Our target is the transcriptional regulatory protein ZraR from the Burkholderia cepacia complex, possibly just one domain of it: MRSLGGEAREFASGPAFLASDVVSRTGCLICDLQMPEMDGLEVLAEMEARSLHIPTLLVTAFVSARASERVRASTALCLLEKPIDAQELEGWLARALGYG

We start from this 64-residue minibinder: MKKKKKKDKNIPGPYPTFEEFKKTVKKVLEIKGPLTKKQEKEVRKAYEEDGRGYFLIAIDIENN

Predicted complex (target, then binder):
Amino acid sequence: MRSLGGEAREFASGPAFLASDVVSRTGCLICDLQMPEMDGLEVLAEMEARSLHIPTLLVTAFVSARASERVRASTALCLLEKPIDAQELEGWLARALGYG
Amino acid sequence: MKKKKKKDKNIPGPYPTFEEFKKTVKKVLEIKGPLTKKQEKEVRKAYEEDGRGYFLIAIDIENN
């Protein structure tokens, strides 16, 4: 994880992340779209409501045209299908943490 | 014989159940009614392969 541009912290849910003190120093979020309490799009919406502009890569086990359409309408940088290709992830992380 | 290689990630618990995963898929896709049998098979396949776990990973902007 350090090779991906900094220290990484894992969270079990959107609410856990949003309640944490890590939010204010997060430079990139990698976030599953299908999560039980708060889905990835809701996490993005809550960050926007708080005026937080955290570059976000959404990921999913279940890709569809509808999910892609919703993600494109959001502030997310992309939607990646699991299992995530390492080279593709590195490219997106570089954009998110540098000039994305 | 080659096992599918998992990416280097910890998938924190709790893992969603299939019903909870399906509910979230329906929510994200804005499906109000029941899935067709074909859709349910596809969602179950996704759950069994990569949907049992989910993750949220926050990467620090700098060592601050």

Every structure and outcome we discuss is a prediction, with no binding measurement behind it.

Let's look at the site, which has two parts. In one, the binder's helices lay F21, T24, V25, V28, V43 and A46 against the target loops around Q34 and F62, while binder K27 and E30 form salt bridges. In the other, the binder's strand, L56 to D60, makes backbone hydrogen bonds with target E7 to F11 and G27 to I30. A binder loop carrying D50, Y54 and F55 connects the two.

## Variant 1: K4H and D50E

We begin with K4H and D50E, which together score above the starting design. Binder loop position 4 has no lasting contact with the target as either residue. At position 50, glutamate keeps the packing against target A61 and K82 and the backbone hydrogen bond to K82, and also reaches P83. Its extra methylene may be what helps, though neither replacement is tested alone. Both enter the baseline, our best design so far, on which each new variant is built.

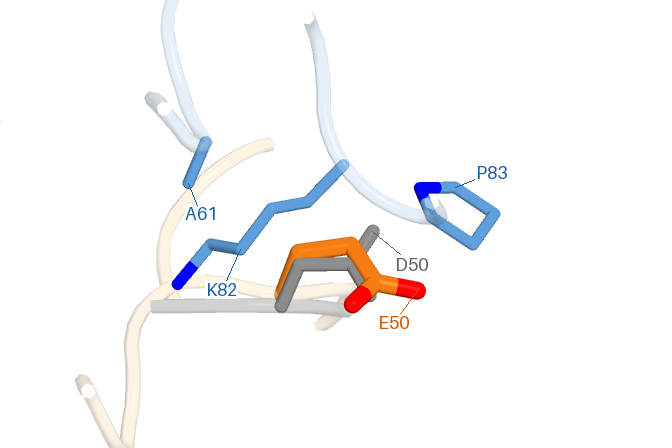
D50E is shown with the old side chain in gray, the new one in orange, and target A61, K82 and P83 in blue. Each close-up shows one of several predicted models, with close polar atoms joined by dashes; only those that persist from model to model count as bonds in the text.

## Variant 2: L29D

The calculation favors L29D, in the binder's first helix. Leucine lies against target F62, R66 and A67; aspartate trades that packing for a hydrogen bond to target S64. Next door, binder E30 gains a salt bridge with target R70, and some strand contacts shift. A short polar side chain plausibly suits this patch of serine and arginine. We carry D29 forward.

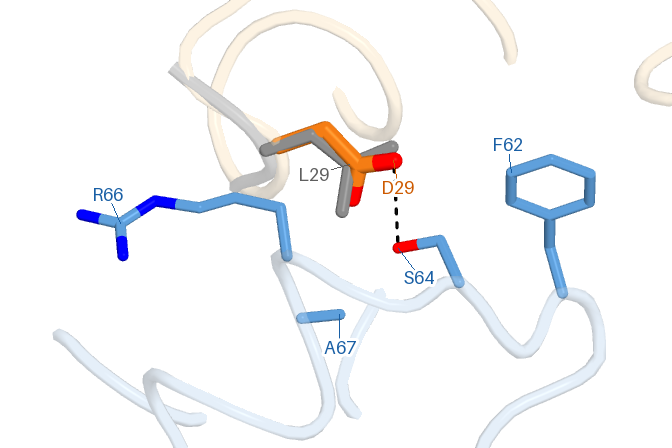
L29D appears beside target F62, S64, R66 and A67.

## Variant 3: V28I

V28I scores about level with the baseline. In the first helix, valine touches target L33 and D39 and makes a backbone hydrogen bond to R70. Isoleucine keeps all this and adds target Q34 and A67. There seems to be room for another carbon but little reward for it, so valine stays.

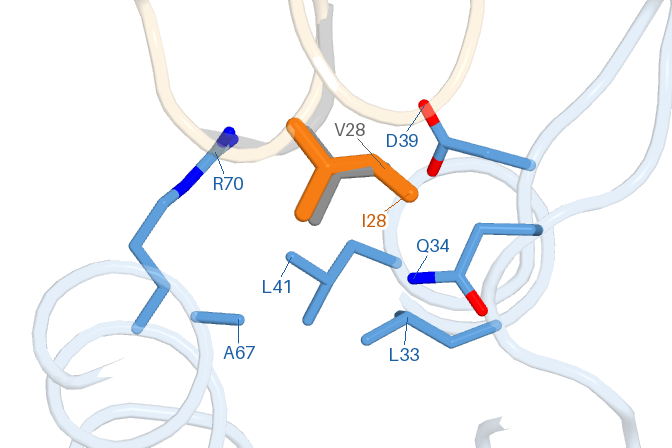
V28I sits among target L33, Q34, D39, L41, A67 and R70.

## Variant 4: F21R and A58E

Together, F21R and A58E score far below the baseline. Binder F21 ordinarily rests on target Q34 and A61, while A58, in the strand, pairs its backbone with target R9 and nestles against F17 and T26. The variant cannot be placed reliably, so we have no new contacts to read. Bringing charge into either packed site could be costly, but we cannot separate the two, and we keep neither.

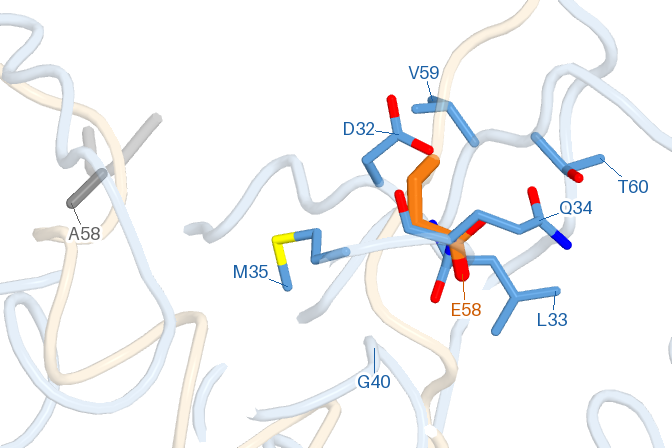
A58E, with the variant overlaid on the earlier pose, is drawn with target D32, L33, Q34, M35, G40, V59 and T60.

## Variant 5: I59R

I59R is neither favored nor disfavored. This strand isoleucine touches target M1, G6, A8, C28 and L97, whereas arginine lies along C28 and I30. Both make backbone hydrogen bonds with target G27 and C28. That preserved pairing, along with arginine's hydrocarbon stem, may explain the tolerance. The baseline keeps I59.

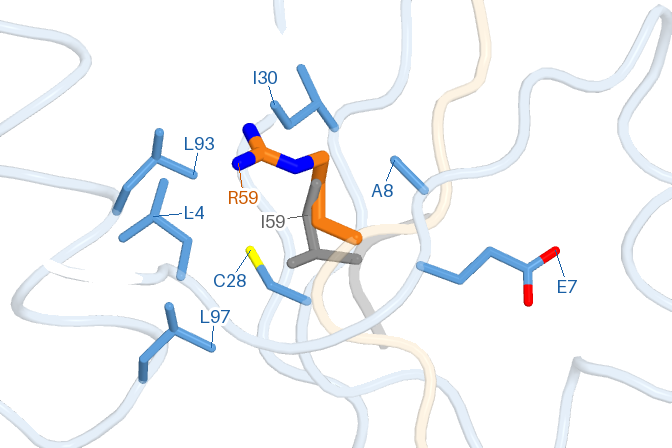
I59R is shown with target residues including A8, C28, I30, L93 and L97.

## Variant 6: I11Y and E49K

With I11Y and E49K, the design scores much as before. Binder loop position 11 has no persistent target partner either way. In the second helix, E49 has none either, and lysine only grazes target P83. Both positions seem peripheral, and neither replacement is adopted.

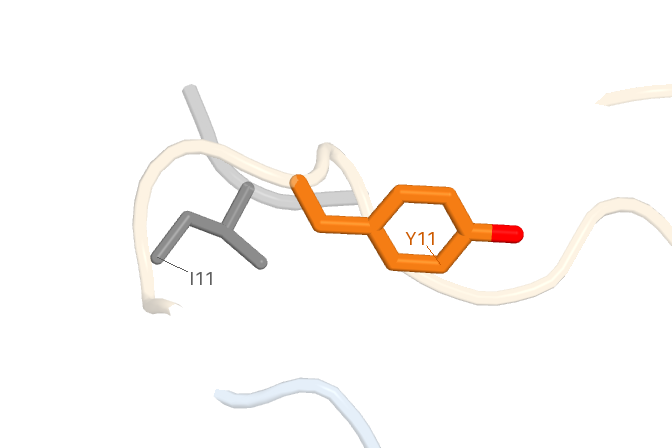
I11Y is shown with the old binder overlaid on the new pose and no target residue near enough to draw.

## Variant 7: K7L

The calculation is indifferent to K7L. Neither lysine nor leucine settles against the target from this early binder loop, so the added hydrophobic surface has no evident partner. Contacts shuffle around binder I59 and D60 without a net benefit, and K7 remains.

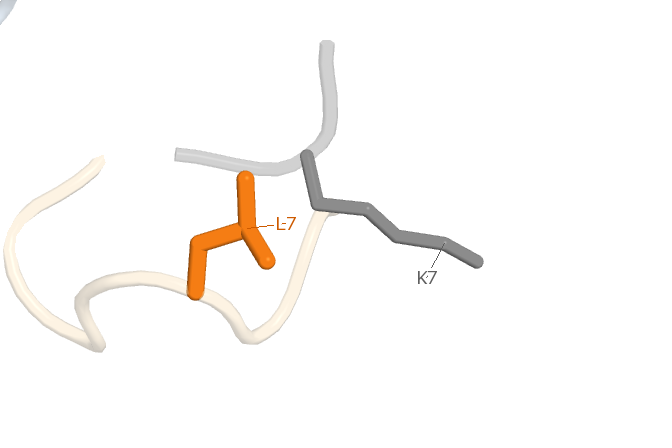
K7L appears with the old binder superposed on the new pose, too far from any target residue for one to be drawn.

## Variant 8: I59L and E62D

The pair I59L and E62D is strongly disfavored. In the baseline, binder I59 fits against target A8, C28 and L97, among others, while E62 sits beyond the strand without a regular partner. The variant yields no trustworthy arrangement on the target. These are conservative replacements, and position 59 accepts even arginine, so the contacts do not explain the drop. Both are discarded.

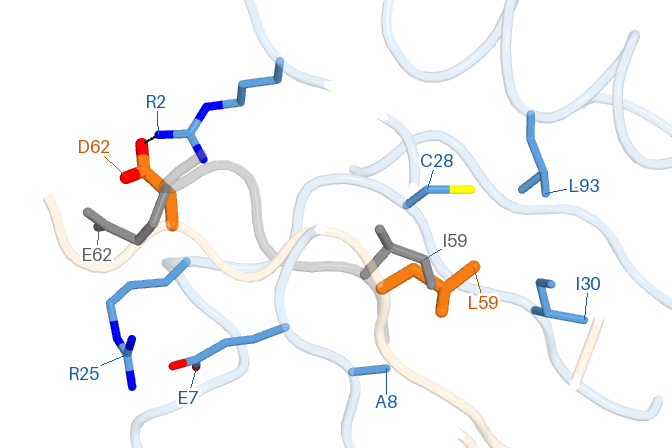
I59L and E62D are drawn with target R2, E7, A8, R25, C28, I30 and L93.

## Variant 9: K27P

K27P scores far below the baseline. The binder's lysine forms salt bridges with target D39 and E42; with proline, no dependable complex emerges. Proline removes the positive charge and also the backbone amide hydrogen that a helix uses, so either lost attraction or a distorted first helix could be responsible. We keep K27.

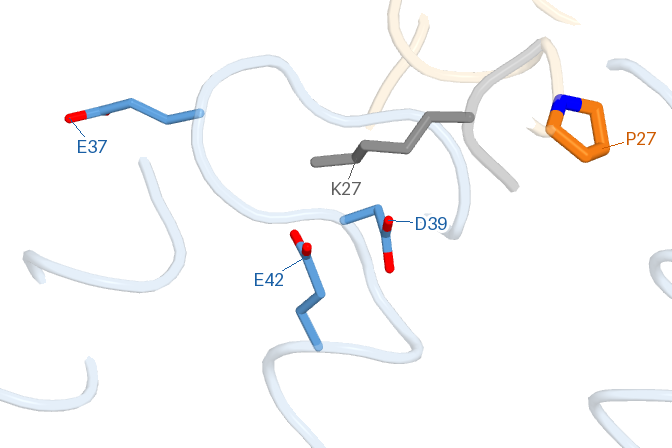
K27P, with the variant overlaid on the earlier pose, is shown near target E37, D39 and E42.

## Variant 10: P16M and F55R

The calculation strongly favors P16M with F55R, both in binder loops. Proline 16 has no stable target contact, but methionine reaches target Q34. At position 55, phenylalanine lies against target I30, V59 and K82. Arginine gives that up for a salt bridge with target E10, retaining the backbone pairing with D32 and adding a further hydrogen bond there.

Elsewhere, binder T24 gains a hydrogen bond to the backbone of target M35, and binder L56 picks up target S13 and G14. A positive charge plausibly suits this acidic neighborhood, but the methionine's packing could matter too. Both replacements join the baseline.

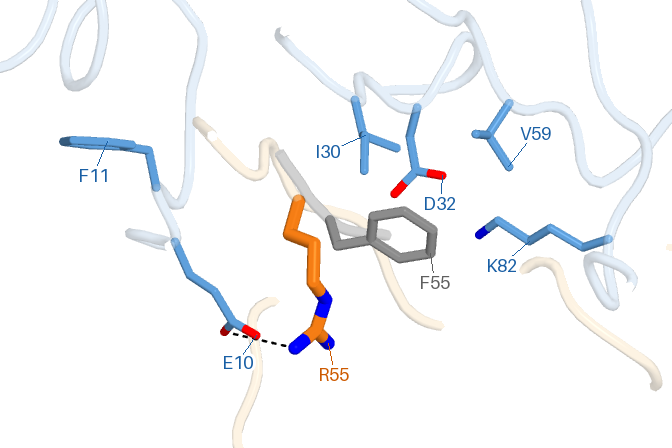
F55R is surrounded by target E10, F11, I30, D32, V59 and K82.

## Variant 11: I61T

I61T scores on a par with the new baseline. Just past the binder's strand, isoleucine leans on target R25 and T26. Threonine exchanges that packing for a hydrogen bond to the backbone of R25, and the main-chain pairing survives. The trade looks even, so I61 stays.

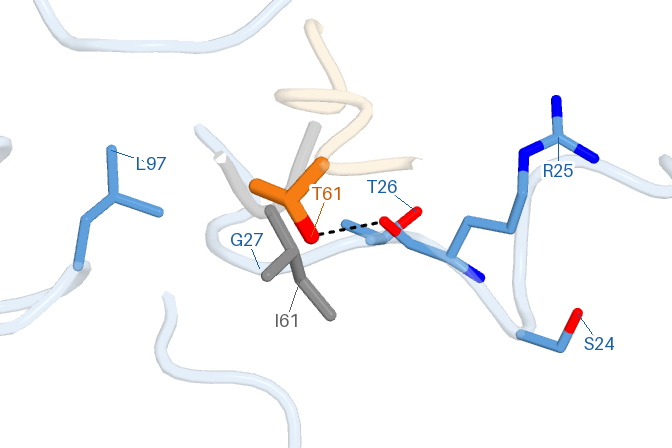
I61T lies beside target S24, R25, T26, G27 and L97.

## Variant 12: E30T and D60N

Combining E30T and D60N leaves the calculation with no clear preference. Binder E30 forms salt bridges with target R66 and R70; threonine instead hydrogen bonds to R66 and still touches R70. In the strand, asparagine removes D60's close approach to the like charge of target E7, but also its salt bridge with target R25. Gains and losses may cancel, and we take neither replacement.

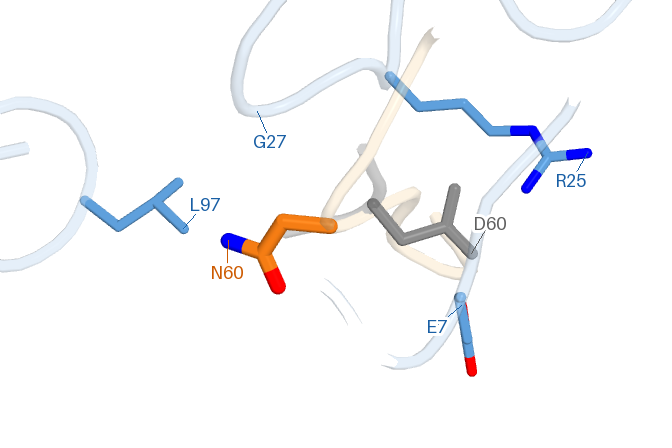
D60N is shown with target E7, R25, G27 and L97.

## Variant 13: E50L and I57M

E50L with I57M scores far below the baseline. Where binder E50 engages target A61, K82 and P83, leucine merely brushes K82, without the backbone hydrogen bond. Methionine 57 preserves the strand's contacts with target I30 and adds E10. Binder P14, M16 and F21 lose packing, although Y15 and A46 gain contacts. The loosened loop at position 50 is the likelier culprit, but that is an inference, and both replacements are dropped.

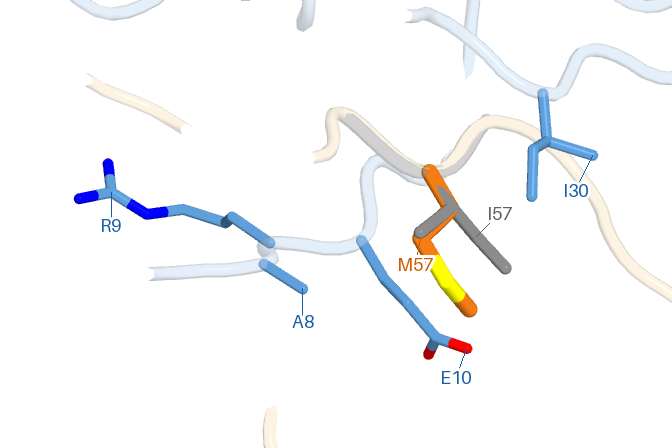
I57M appears alongside target A8, R9, E10 and I30.

## Variant 14: T24W and E50F

The calculation heavily disfavors T24W with E50F. In the first helix, tryptophan adds target P36 to threonine's contacts with Q34 and M35, but loses the hydrogen bond to M35's backbone. Phenylalanine 50 still meets target K82 and P83, yet loses A61 and the backbone hydrogen bond to K82. Binder M16 also leaves target Q34. Bulky rings may disrupt the fit at either position, and the baseline stands.

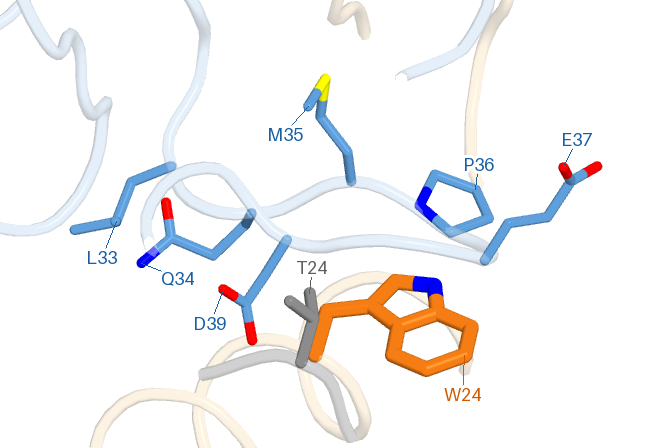
T24W is drawn with target L33, Q34, M35, P36, E37 and D39.

## Variant 15: E30Y

For E30Y, the result is roughly a tie with the baseline. Tyrosine replaces the binder's salt bridges to target R66 and R70 with packing against both and a hydrogen bond to R70. Aromatic rings often sit well against arginine, which may compensate. As with threonine, a negative charge seems optional here, though we retain E30.

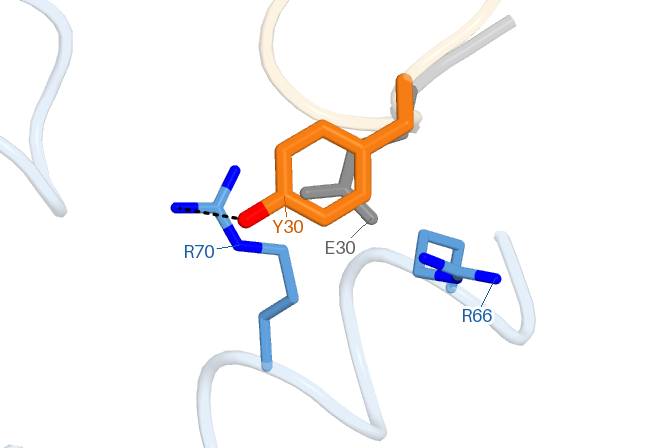
E30Y is shown next to target R66 and R70.

## Variant 16: L56A

L56A scores about the same as the baseline. This strand leucine touches a broad, largely hydrophobic target surface that includes F11, F17, L29, C31, M35 and V43. Alanine keeps only the backbone pairing with target F11. You might expect a penalty, and the contacts do not explain its absence, unless the backbone does much of the work. Leucine stays.

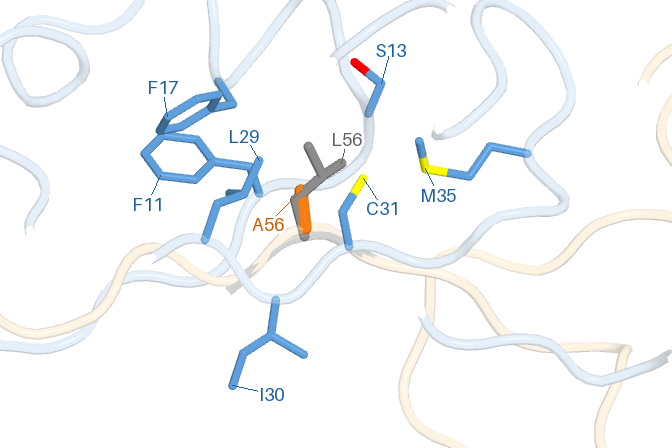
L56A sits among target F11, S13, F17, L29, I30, C31 and M35.

## Variant 17: Y54L and E62D

Y54L and E62D together are sharply disfavored. In the loop before the binder's strand, tyrosine covers target D32, M35 and P36, while leucine misses D32. Binder G53 loses its backbone hydrogen bond to target K82, and binder M16 slips off target Q34. Position 62 has no steady partner either way, which points toward Y54L. However, E62D now appears in two large drops, so we cannot clear it. Neither is kept.

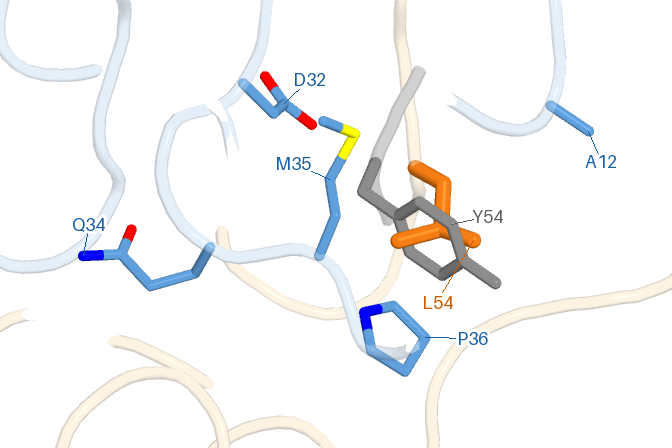
Y54L is drawn with target A12, D32, Q34, M35 and P36.

## Variant 18: Y54Q

On its own, Y54Q scores below the baseline. Glutamine holds on to target M35 and P36 and adds a hydrogen bond to the backbone of A12, but, like leucine, loses D32. Again, binder G53 loses its bond to target K82, and binder M16 its contact with target Q34. The tyrosine ring may help seat the surrounding loops, and we keep it.

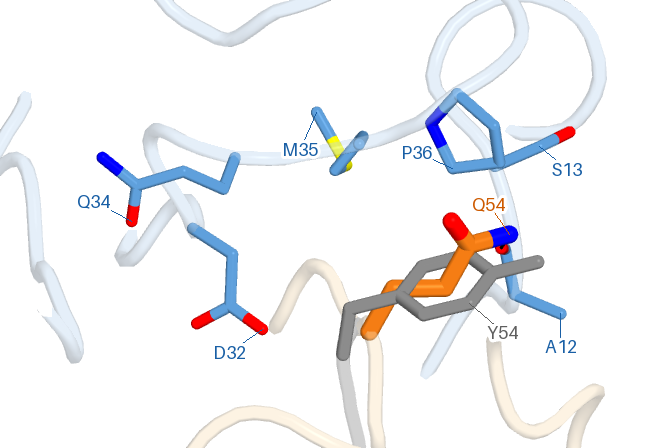
Y54Q appears with target A12, S13, D32, Q34, M35 and P36.

## What the predictions favor

The best design overall is variant 10, which carries K4H, P16M, L29D, D50E and F55R and scores far above the start, with a confidently predicted interface: MKKHKKKDKNIPGPYMTFEEFKKTVKKVDEIKGPLTKKQEKEVRKAYEEEGRGYRLIAIDIENN

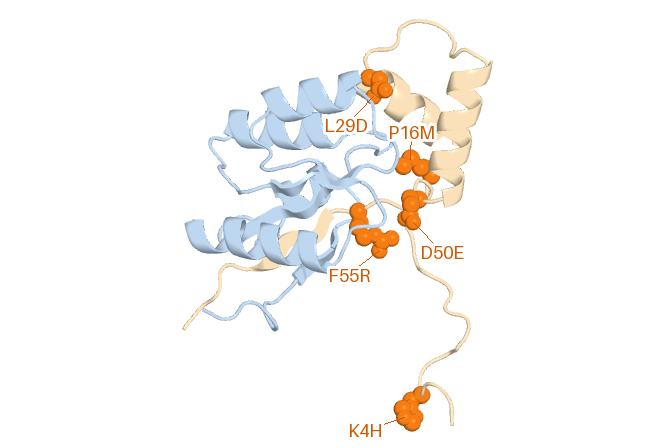
The final complex shows the target in pale blue and the binder in pale orange, with side chains changed from the start as orange spheres.

So what does this target want? The favored designs pair a strand, binder positions 56 to 60, with the target's backbone. Its side chains allow some freedom, since L56A and I59R are each tolerated, although A58E and I59L each belong to a strongly disfavored pair.

The loop before that strand looks more selective. The predictions favor tyrosine at binder position 54 and, on evidence from paired replacements, glutamate at 50 against target K82 and P83, and arginine at 55 facing target E10. Methionine at binder position 16 belongs with this group: its contact with target Q34 disappears in every disfavored variant that carries it.

Along the first helix, the predictions favor a short polar aspartate over leucine at binder position 29, near target S64. The best design also keeps aromatic F21, small hydrogen-bonding T24, and positive K27 opposite target D39 and E42, while binder positions 28 and 30 are more forgiving. Avoid proline at 27, and be wary of charge at 21 and 58, a bulky ring at 24, hydrophobic side chains at 50, and giving up the tyrosine at 54.